Nanobody substitutions against an Aliivibrio antirestriction protein

Target, an antirestriction protein from an unclassified Aliivibrio: MFHKMAPTAYLILESNIYNFASKYIKDYDGGSWNFEEIEDVWYAYPHIGECVLFNPNNYFEETVDEKIAGLAITMYTYNQLAWHYHGTNNVLCEFFIDRYYTLREHCNSAEIFRFLD

Starting nanobody, numbered sequentially along the chain: QVQLQESGGGLVQAGGSLRLSCAASGSLNSINGMGWYRQAPGKEREFVATILSLGGTLYADSVKGRFTISRDNAKNTVYLQMNSLKPEDTAVYYCAVTELRSVDTATYDEYWGQGTQVTVSS

Predicted structure:
């Protein structure tokens, strides 16, 4: 189902996914991305094959495939943007947090849950 | 100021294909979305498809699987490949460009083309 804010909200999301990929995927060097949906919620992943995903805040560091890395980064980005807009733009906050929880409820990856912790 | 020029509209039989093009002239910042909306007579303008600067795509449910959006960043040009056209796809198709100005304040500039007619006969 199309949400009328989706094009502009996804422009914000896209601009932030690249920055977080640079921080949390080791040796990330840019390149092209794929975009897919889970339950009508958009996520992205880079064309890099297996990669090392790490989070220095909780000491997670594991080799994962590109889809696991992309989904992890996308979920992280949704959550960060929800917090960014909390109290200042509640429409965007709700847009991002609803999508975060949709992905979270349909995600069965232990690696992703440990990364997000 | 960004100016948009659409081309590629026309008359086609149901089941046929058309390819729309929209070239953006002027300066675009690097974080933008380029896309298409359409308006049939007596109806509100509706979203069709958009492609974002990293390549992310978004489609209206009514066109998923039939339409493909793409862009050439070097030419600042967006394309809409429309396959398996139906009479209900008949509309004026408008190119639209959105530039992100600020994530912090969620502000954008929007630019619109003049529209190109697509007519699908049964």
């Amino acid at each position: 189902m199309f949400h009328k804010m989706a094009p502009t909200a996804y422009l914000i999301l896209e601009s932030n996914i690249y920055n977080f990929a640079s921080k949390y995927i080791k040796d990330y060097d840019g390149g092209s991305w794929n975009f897919e949906e889970i339950e009508d919620v958009w996520y992205a992943y880079p064309h890099i094959g297996e990669c090392v995903l790490f989070n220095p805040n909780n000491y997670f560091e594991e080799t994962v495939d590109e889809k696991i890395a992309g989904l992890a980064i996308t979920m992280y980005t949704y959550n960060q943007l929800a917090w960014h807009y909390h109290g200042t733009n509640n429409v965007l906050c709700e847009f991002f947090i609803d999508r975060y929880y949709t992905l979270r409820e349909h995600c069965n990856s232990a690696e992703i849950f440990r990364f997000l912790d | 100021q960004v100016q948009l020029q659409e081309s590629g509209g026309g008359l086609v039989q149901a089941g046929g294909s058309l390819r729309l093009s929209c070239a953006a002239s002027g300066s675009l910042n690097s974080i933008n979305g380029m896309g298409w909306y359409r308006q049939a007579p007596g109806k509100e303008r509706e979203f069709v498809a958009t492609i974002l600067s990293l390549g992310g795509t978004l489609y209206a449910d009514s066109v998923k699987g039939r339409f493909t959006i793409s862009r050439d960043n070097a030419k600042n040009t967006v394309y809409l490949q429309m396959n398996s056209l139906k009479p209900e796809d008949t509309a004026v198709y408008y190119c639209a460009v959105t530039e992100l100005r600020s994530v912090d304040t969620a502000t954008y500039d929007e630019y619109w083309g003049q529209g190109t007619q697509v007519t699908v006969s049964s």

All structures and binding effects here are computed estimates that only experiments could confirm.

Step 1. With L52G, G56L and A106V, the binder was expected to bind more tightly than the starting design. In CDR2, Gly52 gave up most of the packing that Leu52 had on the target's Tyr10, Leu11 and Glu14. Position 56 went from grazing the target to packing on its Tyr10, Glu14, Phe35 and Trp42, with a backbone hydrogen bond to Glu14. In CDR3, Val106 traded packing on target Tyr85 for packing on His84 and a backbone hydrogen bond to Tyr85. The pose shifted, binder Leu54 reached target Trp33 and Phe35, and binder Lys64 lost its salt bridge to target Glu37. Better coverage of the aromatic patch plausibly helped, though the substitutions came together and shared the credit. This variant became the reference.

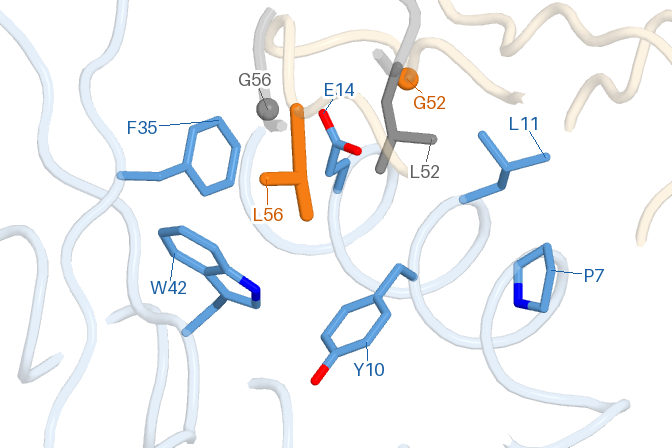
G56L and L52G near target Tyr10, Leu11, Glu14, Phe35 and Trp42, with old side chains in gray, new ones in orange and target residues in blue. In every panel, a dashed line is a polar contact in that particular model; the text goes by what most predictions agree on, which may be fewer bonds.

Step 2. Against the reference, the L56N variant lost heavily on predicted affinity. Leu56 had lain against the target's Tyr10, Phe35 and Trp42, whereas the asparagine variant could not be placed reliably on the target. Asparagine is similar in size but polar, and probably made a poor partner for those rings. Leu56 stayed.

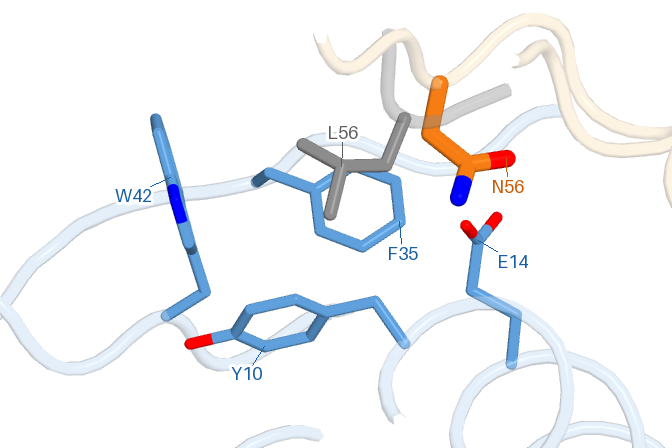
L56N overlaid on the earlier design's pose, with target Tyr10, Glu14, Phe35 and Trp42.

Step 3. The complex with the binder bearing V103A was predicted to be tighter than with the reference. Val103 in CDR3 had made a backbone hydrogen bond to target Asn19, while Ala103 had no lasting contact, so the contacts did not explain the gain. V103A was carried forward.

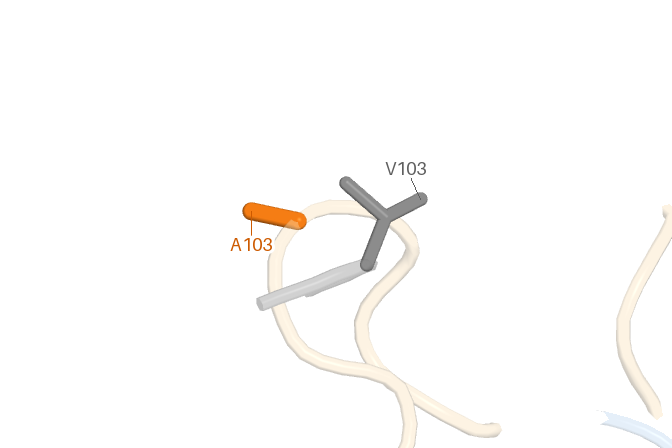
V103A, with the earlier binder overlaid on the variant's pose and no target residue near enough to draw.

Step 4. Benchmarked against the reference, the L58N variant ranked far lower for predicted binding. Leu58 in CDR2 had packed on target Tyr10, and Asn58 instead hydrogen-bonded to target Trp42. A polar group must shed water to make such a bond, which apparently did not repay the lost hydrophobic contact. Leu58 was kept.

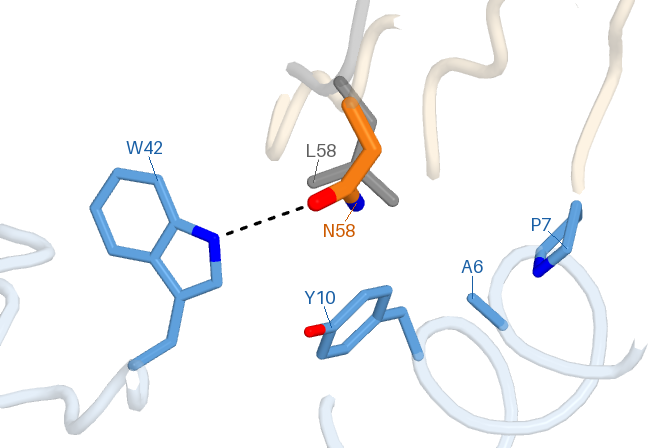
L58N with target Ala6, Pro7, Tyr10 and Trp42.

Step 5. In the model, L54I appeared to compromise binding. Ile54 in CDR2 kept leucine's backbone hydrogen bond to target Glu14 and its packing on Glu14, Trp33 and Phe35, but no longer packed on Tyr18. Isoleucine is just as hydrophobic but branches closer to the backbone, suggesting that shape mattered here. The reference was unchanged.

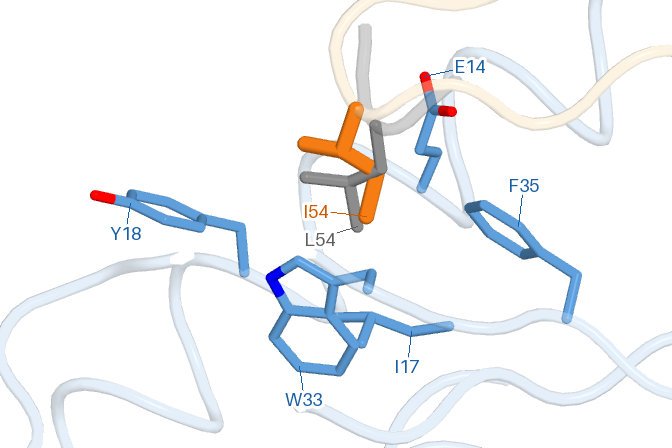
L54I among target Glu14, Ile17, Tyr18, Trp33 and Phe35.

Step 6. The L56G variant was compared with the reference, and its predicted binding was judged far worse. Gly56 retained the backbone hydrogen bond to target Glu14 but lost all packing on Tyr10, Glu14, Phe35 and Trp42. Because this reversed only G56L from step 1, it showed that the leucine mattered in this background, most likely as a nonpolar cover for the aromatic patch. Leu56 remained.

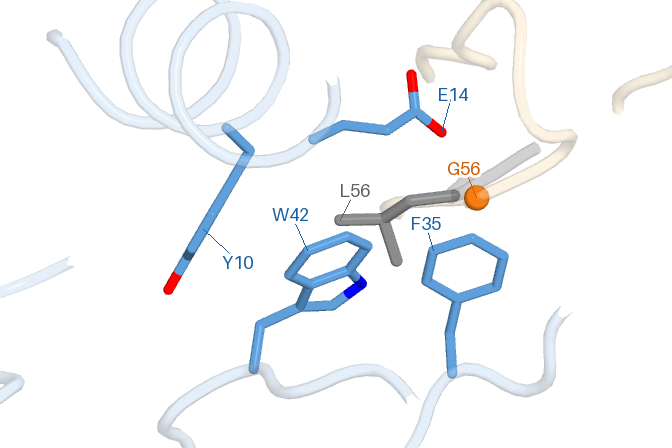
L56G beside target Tyr10, Glu14, Phe35 and Trp42.

Step 7. With L58M, the binder was expected to bind much less tightly. Met58 kept leucine's contact with target Tyr10 and added Phe2 and Ala6, while binder Thr105 picked up target Ser15. However, binder Leu54 came off target Trp33, and binder Gly55 lost its backbone hydrogen bond to target Glu14. The longer, more flexible side chain may have unsettled CDR2. Together with step 4, this suggested that position 58 needed leucine's shape as well as its hydrophobicity, and Leu58 stayed.

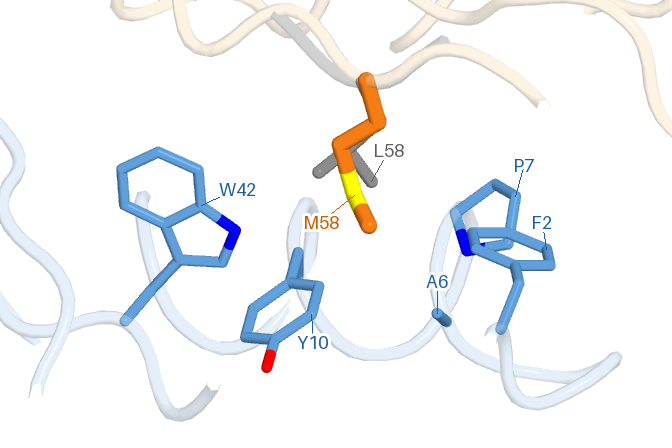
L58M with target Phe2, Ala6, Pro7, Tyr10 and Trp42.

Step 8. Against the reference, the T50I variant lost on predicted affinity. Thr50 in CDR2 had packed on target Pro7, and Ile50 reached Leu11 as well. Binder Asn32 and Glu110 also gained hydrogen bonds, to target Ser15 and Thr8 respectively. These added contacts did not account for the result, and Thr50 was retained.

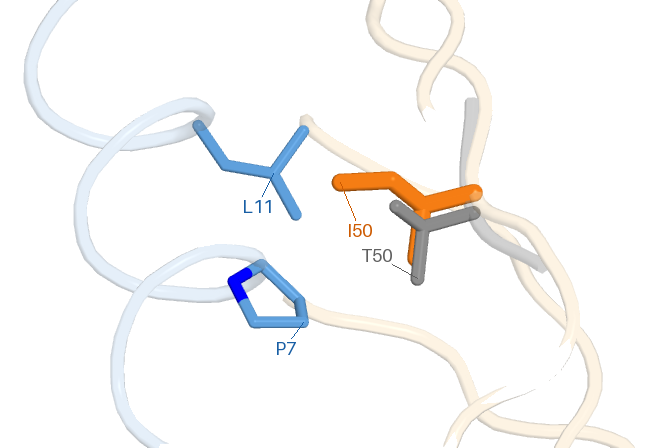
T50I next to target Pro7 and Leu11.

Step 9. The complex with the binder bearing L54F was predicted to be far looser than with the reference. Phe54 packed on the target's Glu14, Ser15 and Tyr18 but lost leucine's contacts with Trp33 and Phe35. The backbone hydrogen bonds from binder positions 54 and 55 to target Glu14 also disappeared. The rigid ring was probably too bulky to sit where leucine had, so the reference stood.

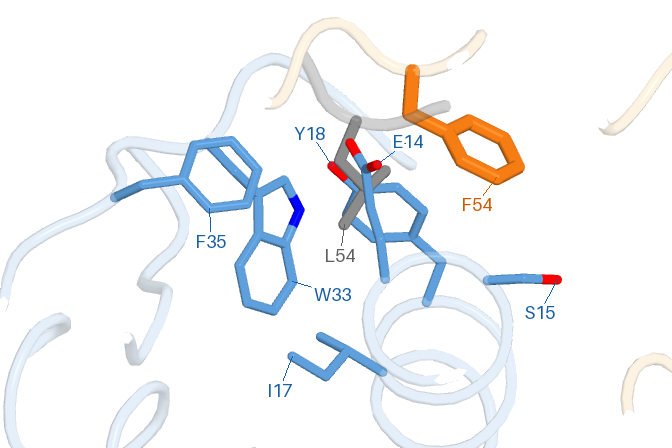
L54F with target Glu14, Ser15, Ile17, Tyr18, Trp33 and Phe35.

Step 10. Benchmarked against the reference, the Y108L variant ranked higher for predicted binding. Tyr108 in CDR3 had packed on target Thr8 and Ile12, and Leu108 kept both and added Leu11. Binder Asn32 in CDR1 gained hydrogen bonds to target Ser15 and the Leu11 backbone, while binder Thr98 and Leu100 stopped packing on target Leu11 and Ile12, respectively. A compact aliphatic side chain seemed to suit this largely nonpolar helix face better than a phenol ring. This variant became the reference.

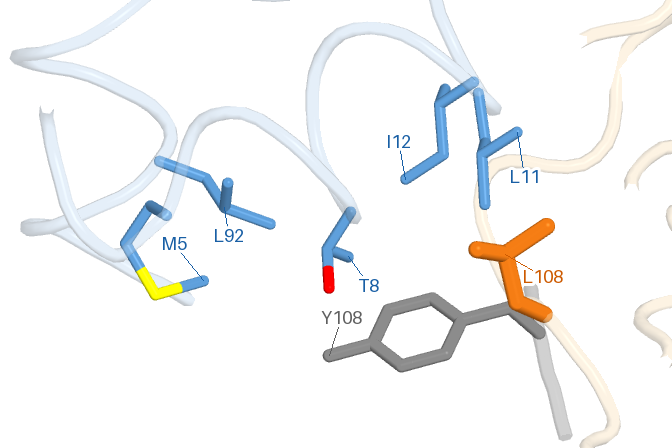
Y108L with target Met5, Thr8, Leu11, Ile12 and Leu92.

Step 11. In the model, G33A, T50P and T105S together appeared to compromise binding severely. Gly33 in CDR1 and Thr50 had only brushed target Leu11 and Pro7, respectively, whereas Ala33 and Pro50 both packed on Leu11. Position 105 in CDR3 stayed in marginal contact with target Asn16. Binder Asn32 lost its hydrogen bonds to target Leu11 and Ser15, and framework Phe47 came off target Phe2. Crowding near Leu11 or backbone strain from proline might have been responsible, but the effects could not be separated. None was kept.

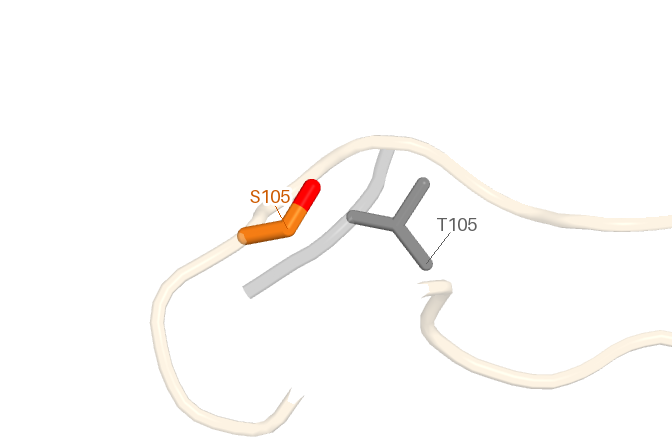
T105S, with no target residue close enough to show.

Step 12. The variant carrying I51F, L54K and D104S was judged far worse than the reference in predicted binding. Lys54 kept the backbone hydrogen bond to target Glu14 but packed only on Tyr18, where leucine had also covered Glu14, Ile17, Trp33 and Phe35. Phe51 in CDR2 lost isoleucine's faint contact with target Leu11, and position 104 in CDR3 had no stable contact either way. Binder Ser53 and Gly55 lost their hydrogen bonds to target Ser15 and Glu14, respectively, and binder Leu58 left target Ala6. A charge in a hydrophobic site was a plausible cause, though it was not tested alone. All three were dropped.

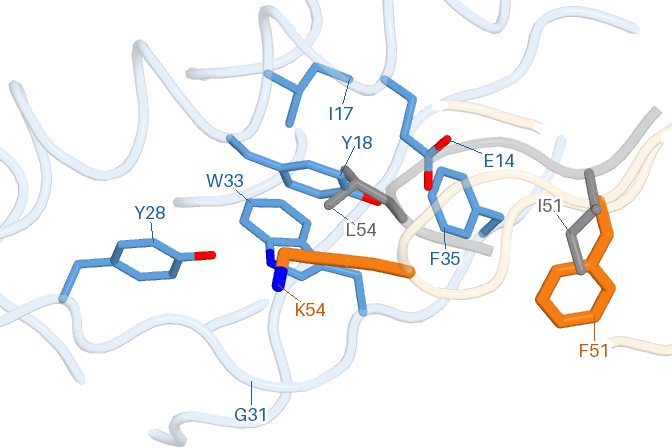
L54K and I51F with nearby target residues including Glu14, Ile17, Tyr18, Trp33 and Phe35.

Step 13. With A103N, the binder was expected to bind about as tightly as the reference. Neither alanine nor asparagine held a contact with the target, consistent with a position that tolerated a small polar side chain. Ala103 stayed.

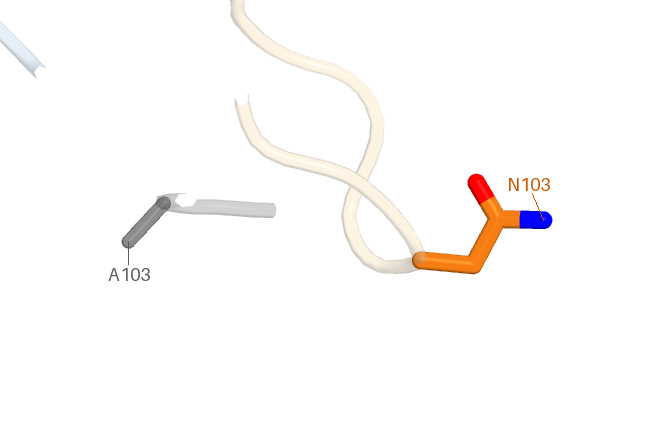
A103N, with the earlier binder overlaid on the variant's pose and no target residue within drawing range.

Step 14. Against the reference, which now carried Leu108, the L54F variant lost by a wide margin on predicted affinity. This time Phe54 kept the backbone hydrogen bond to target Glu14 and packed on Glu14, Tyr18 and Phe35, but missed Ile17 and Trp33. Binder Thr50 gained packing on target Pro7. Meanwhile, binder Asn32 and Ser53 lost hydrogen bonds to the target's Leu11 backbone and Ser15, respectively, and binder Leu56 came off target Trp42. As in step 9, the ring seemed to fit poorly and disturb its neighbours. Leu54 was kept.

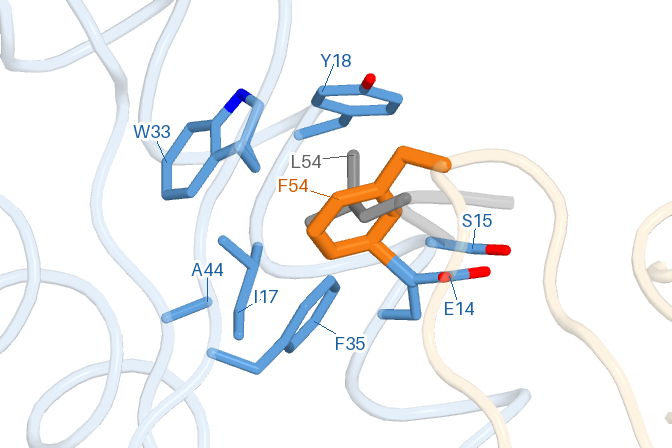
L54F among target Glu14, Ser15, Ile17, Tyr18, Trp33, Phe35 and Ala44.

Step 15. The complex with the binder bearing L54N, T98M and D104Q was predicted to be much looser than with the reference. Leu54 had been well packed, Thr98 in CDR3 had only skimmed target Leu11, and Asp104 had made no persistent contact. The variant gave no dependable pose, so its contacts could not be read. Loss of the hydrophobic leucine was a reasonable suspect, but the other substitutions could have contributed. The reference was unchanged.

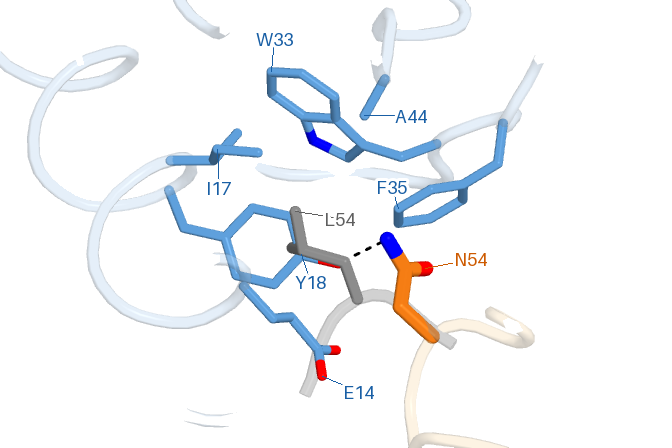
L54N with target Glu14, Ile17, Tyr18, Trp33, Phe35 and Ala44.

Step 16. Benchmarked against the reference, the variant with L54F, Y59Q and A103G ranked far lower for predicted binding. Phe54 held only its packing and backbone hydrogen bond with target Glu14, losing Ile17, Tyr18, Trp33 and Phe35. Position 59 in CDR2 still grazed target Phe2, and position 103 remained out of steady contact. Binder Leu58 gained target Trp42, while binder Ser53 lost its hydrogen bond to target Ser15. Given steps 9 and 14, L54F could have been enough to explain the drop. Nothing was carried forward.

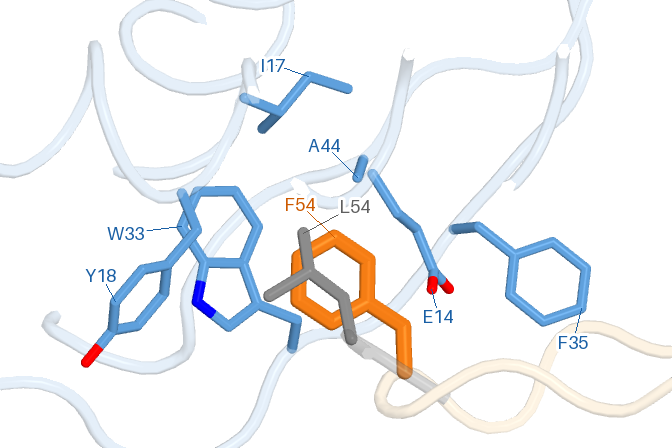
L54F beside target Glu14, Ile17, Tyr18, Trp33, Phe35 and Ala44.

Step 17. In the model, T50D, Y59L and L100A together appeared to weaken binding. Asp50 lightly touched target Pro7, as threonine had, and also Leu11. Leu59 lost tyrosine's slight contact with target Phe2, and Ala100 in CDR3 lost leucine's with target Ile12 and Ser15. Binder Ser53 no longer hydrogen-bonded to target Ser15, and binder Leu58 slipped off target Ala6. A carboxylate beside nonpolar residues may have been costly, as may the small losses combined. The reference stood.

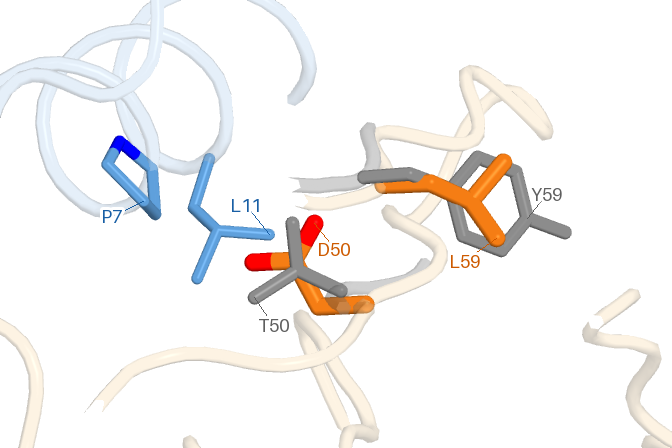
T50D and Y59L with target Pro7 and Leu11.

The best design overall came from step 10 and carried L52G, G56L, V103A, A106V and Y108L. It was predicted to bind far better than the start, with a confidently modelled interface.

Final sequence: QVQLQESGGGLVQAGGSLRLSCAASGSLNSINGMGWYRQAPGKEREFVATIGSLGLTLYADSVKGRFTISRDNAKNTVYLQMNSLKPEDTAVYYCAVTELRSADTVTLDEYWGQGTQVTVSS

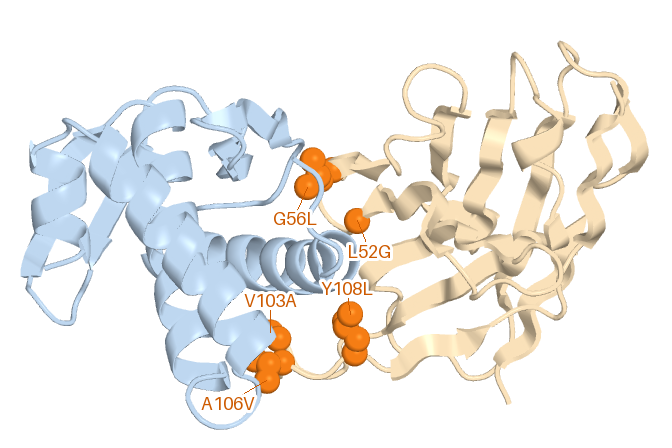
The whole final complex, with the target in pale blue, the binder in pale orange and side chains that differ from the start as orange spheres.

For this target, the predictions favored leucines on the helix running from Ala6 to Tyr18 and on the neighbouring strand aromatics. Binder Leu54 covered target Ile17, Tyr18, Trp33 and Phe35, binder Leu56 covered target Tyr10, Phe35 and Trp42, and binder Leu58 covered target Ala6 and Tyr10. In CDR3, leucine was preferred to tyrosine at position 108, against target Thr8, Leu11 and Ile12. Binder Phe47 on target Phe2 and Pro7, and binder Val106 on target His84 and Tyr85, added nonpolar contact, though neither was tested alone. The CDR2 backbone from positions 53 to 56 hydrogen-bonded to target Glu14, and binder Asn32 and Ser53 to target Ser15.

The predictions argued against polar side chains at binder positions 54, 56 and 58, glycine at 56, and even hydrophobic replacements of a different shape at 54 and 58. Position 50 fared best as threonine among the variants tried, and position 103 favored alanine or asparagine over valine. Extra contacts alone were a poor guide to predicted affinity, especially when they came at the expense of CDR2's hold on the target.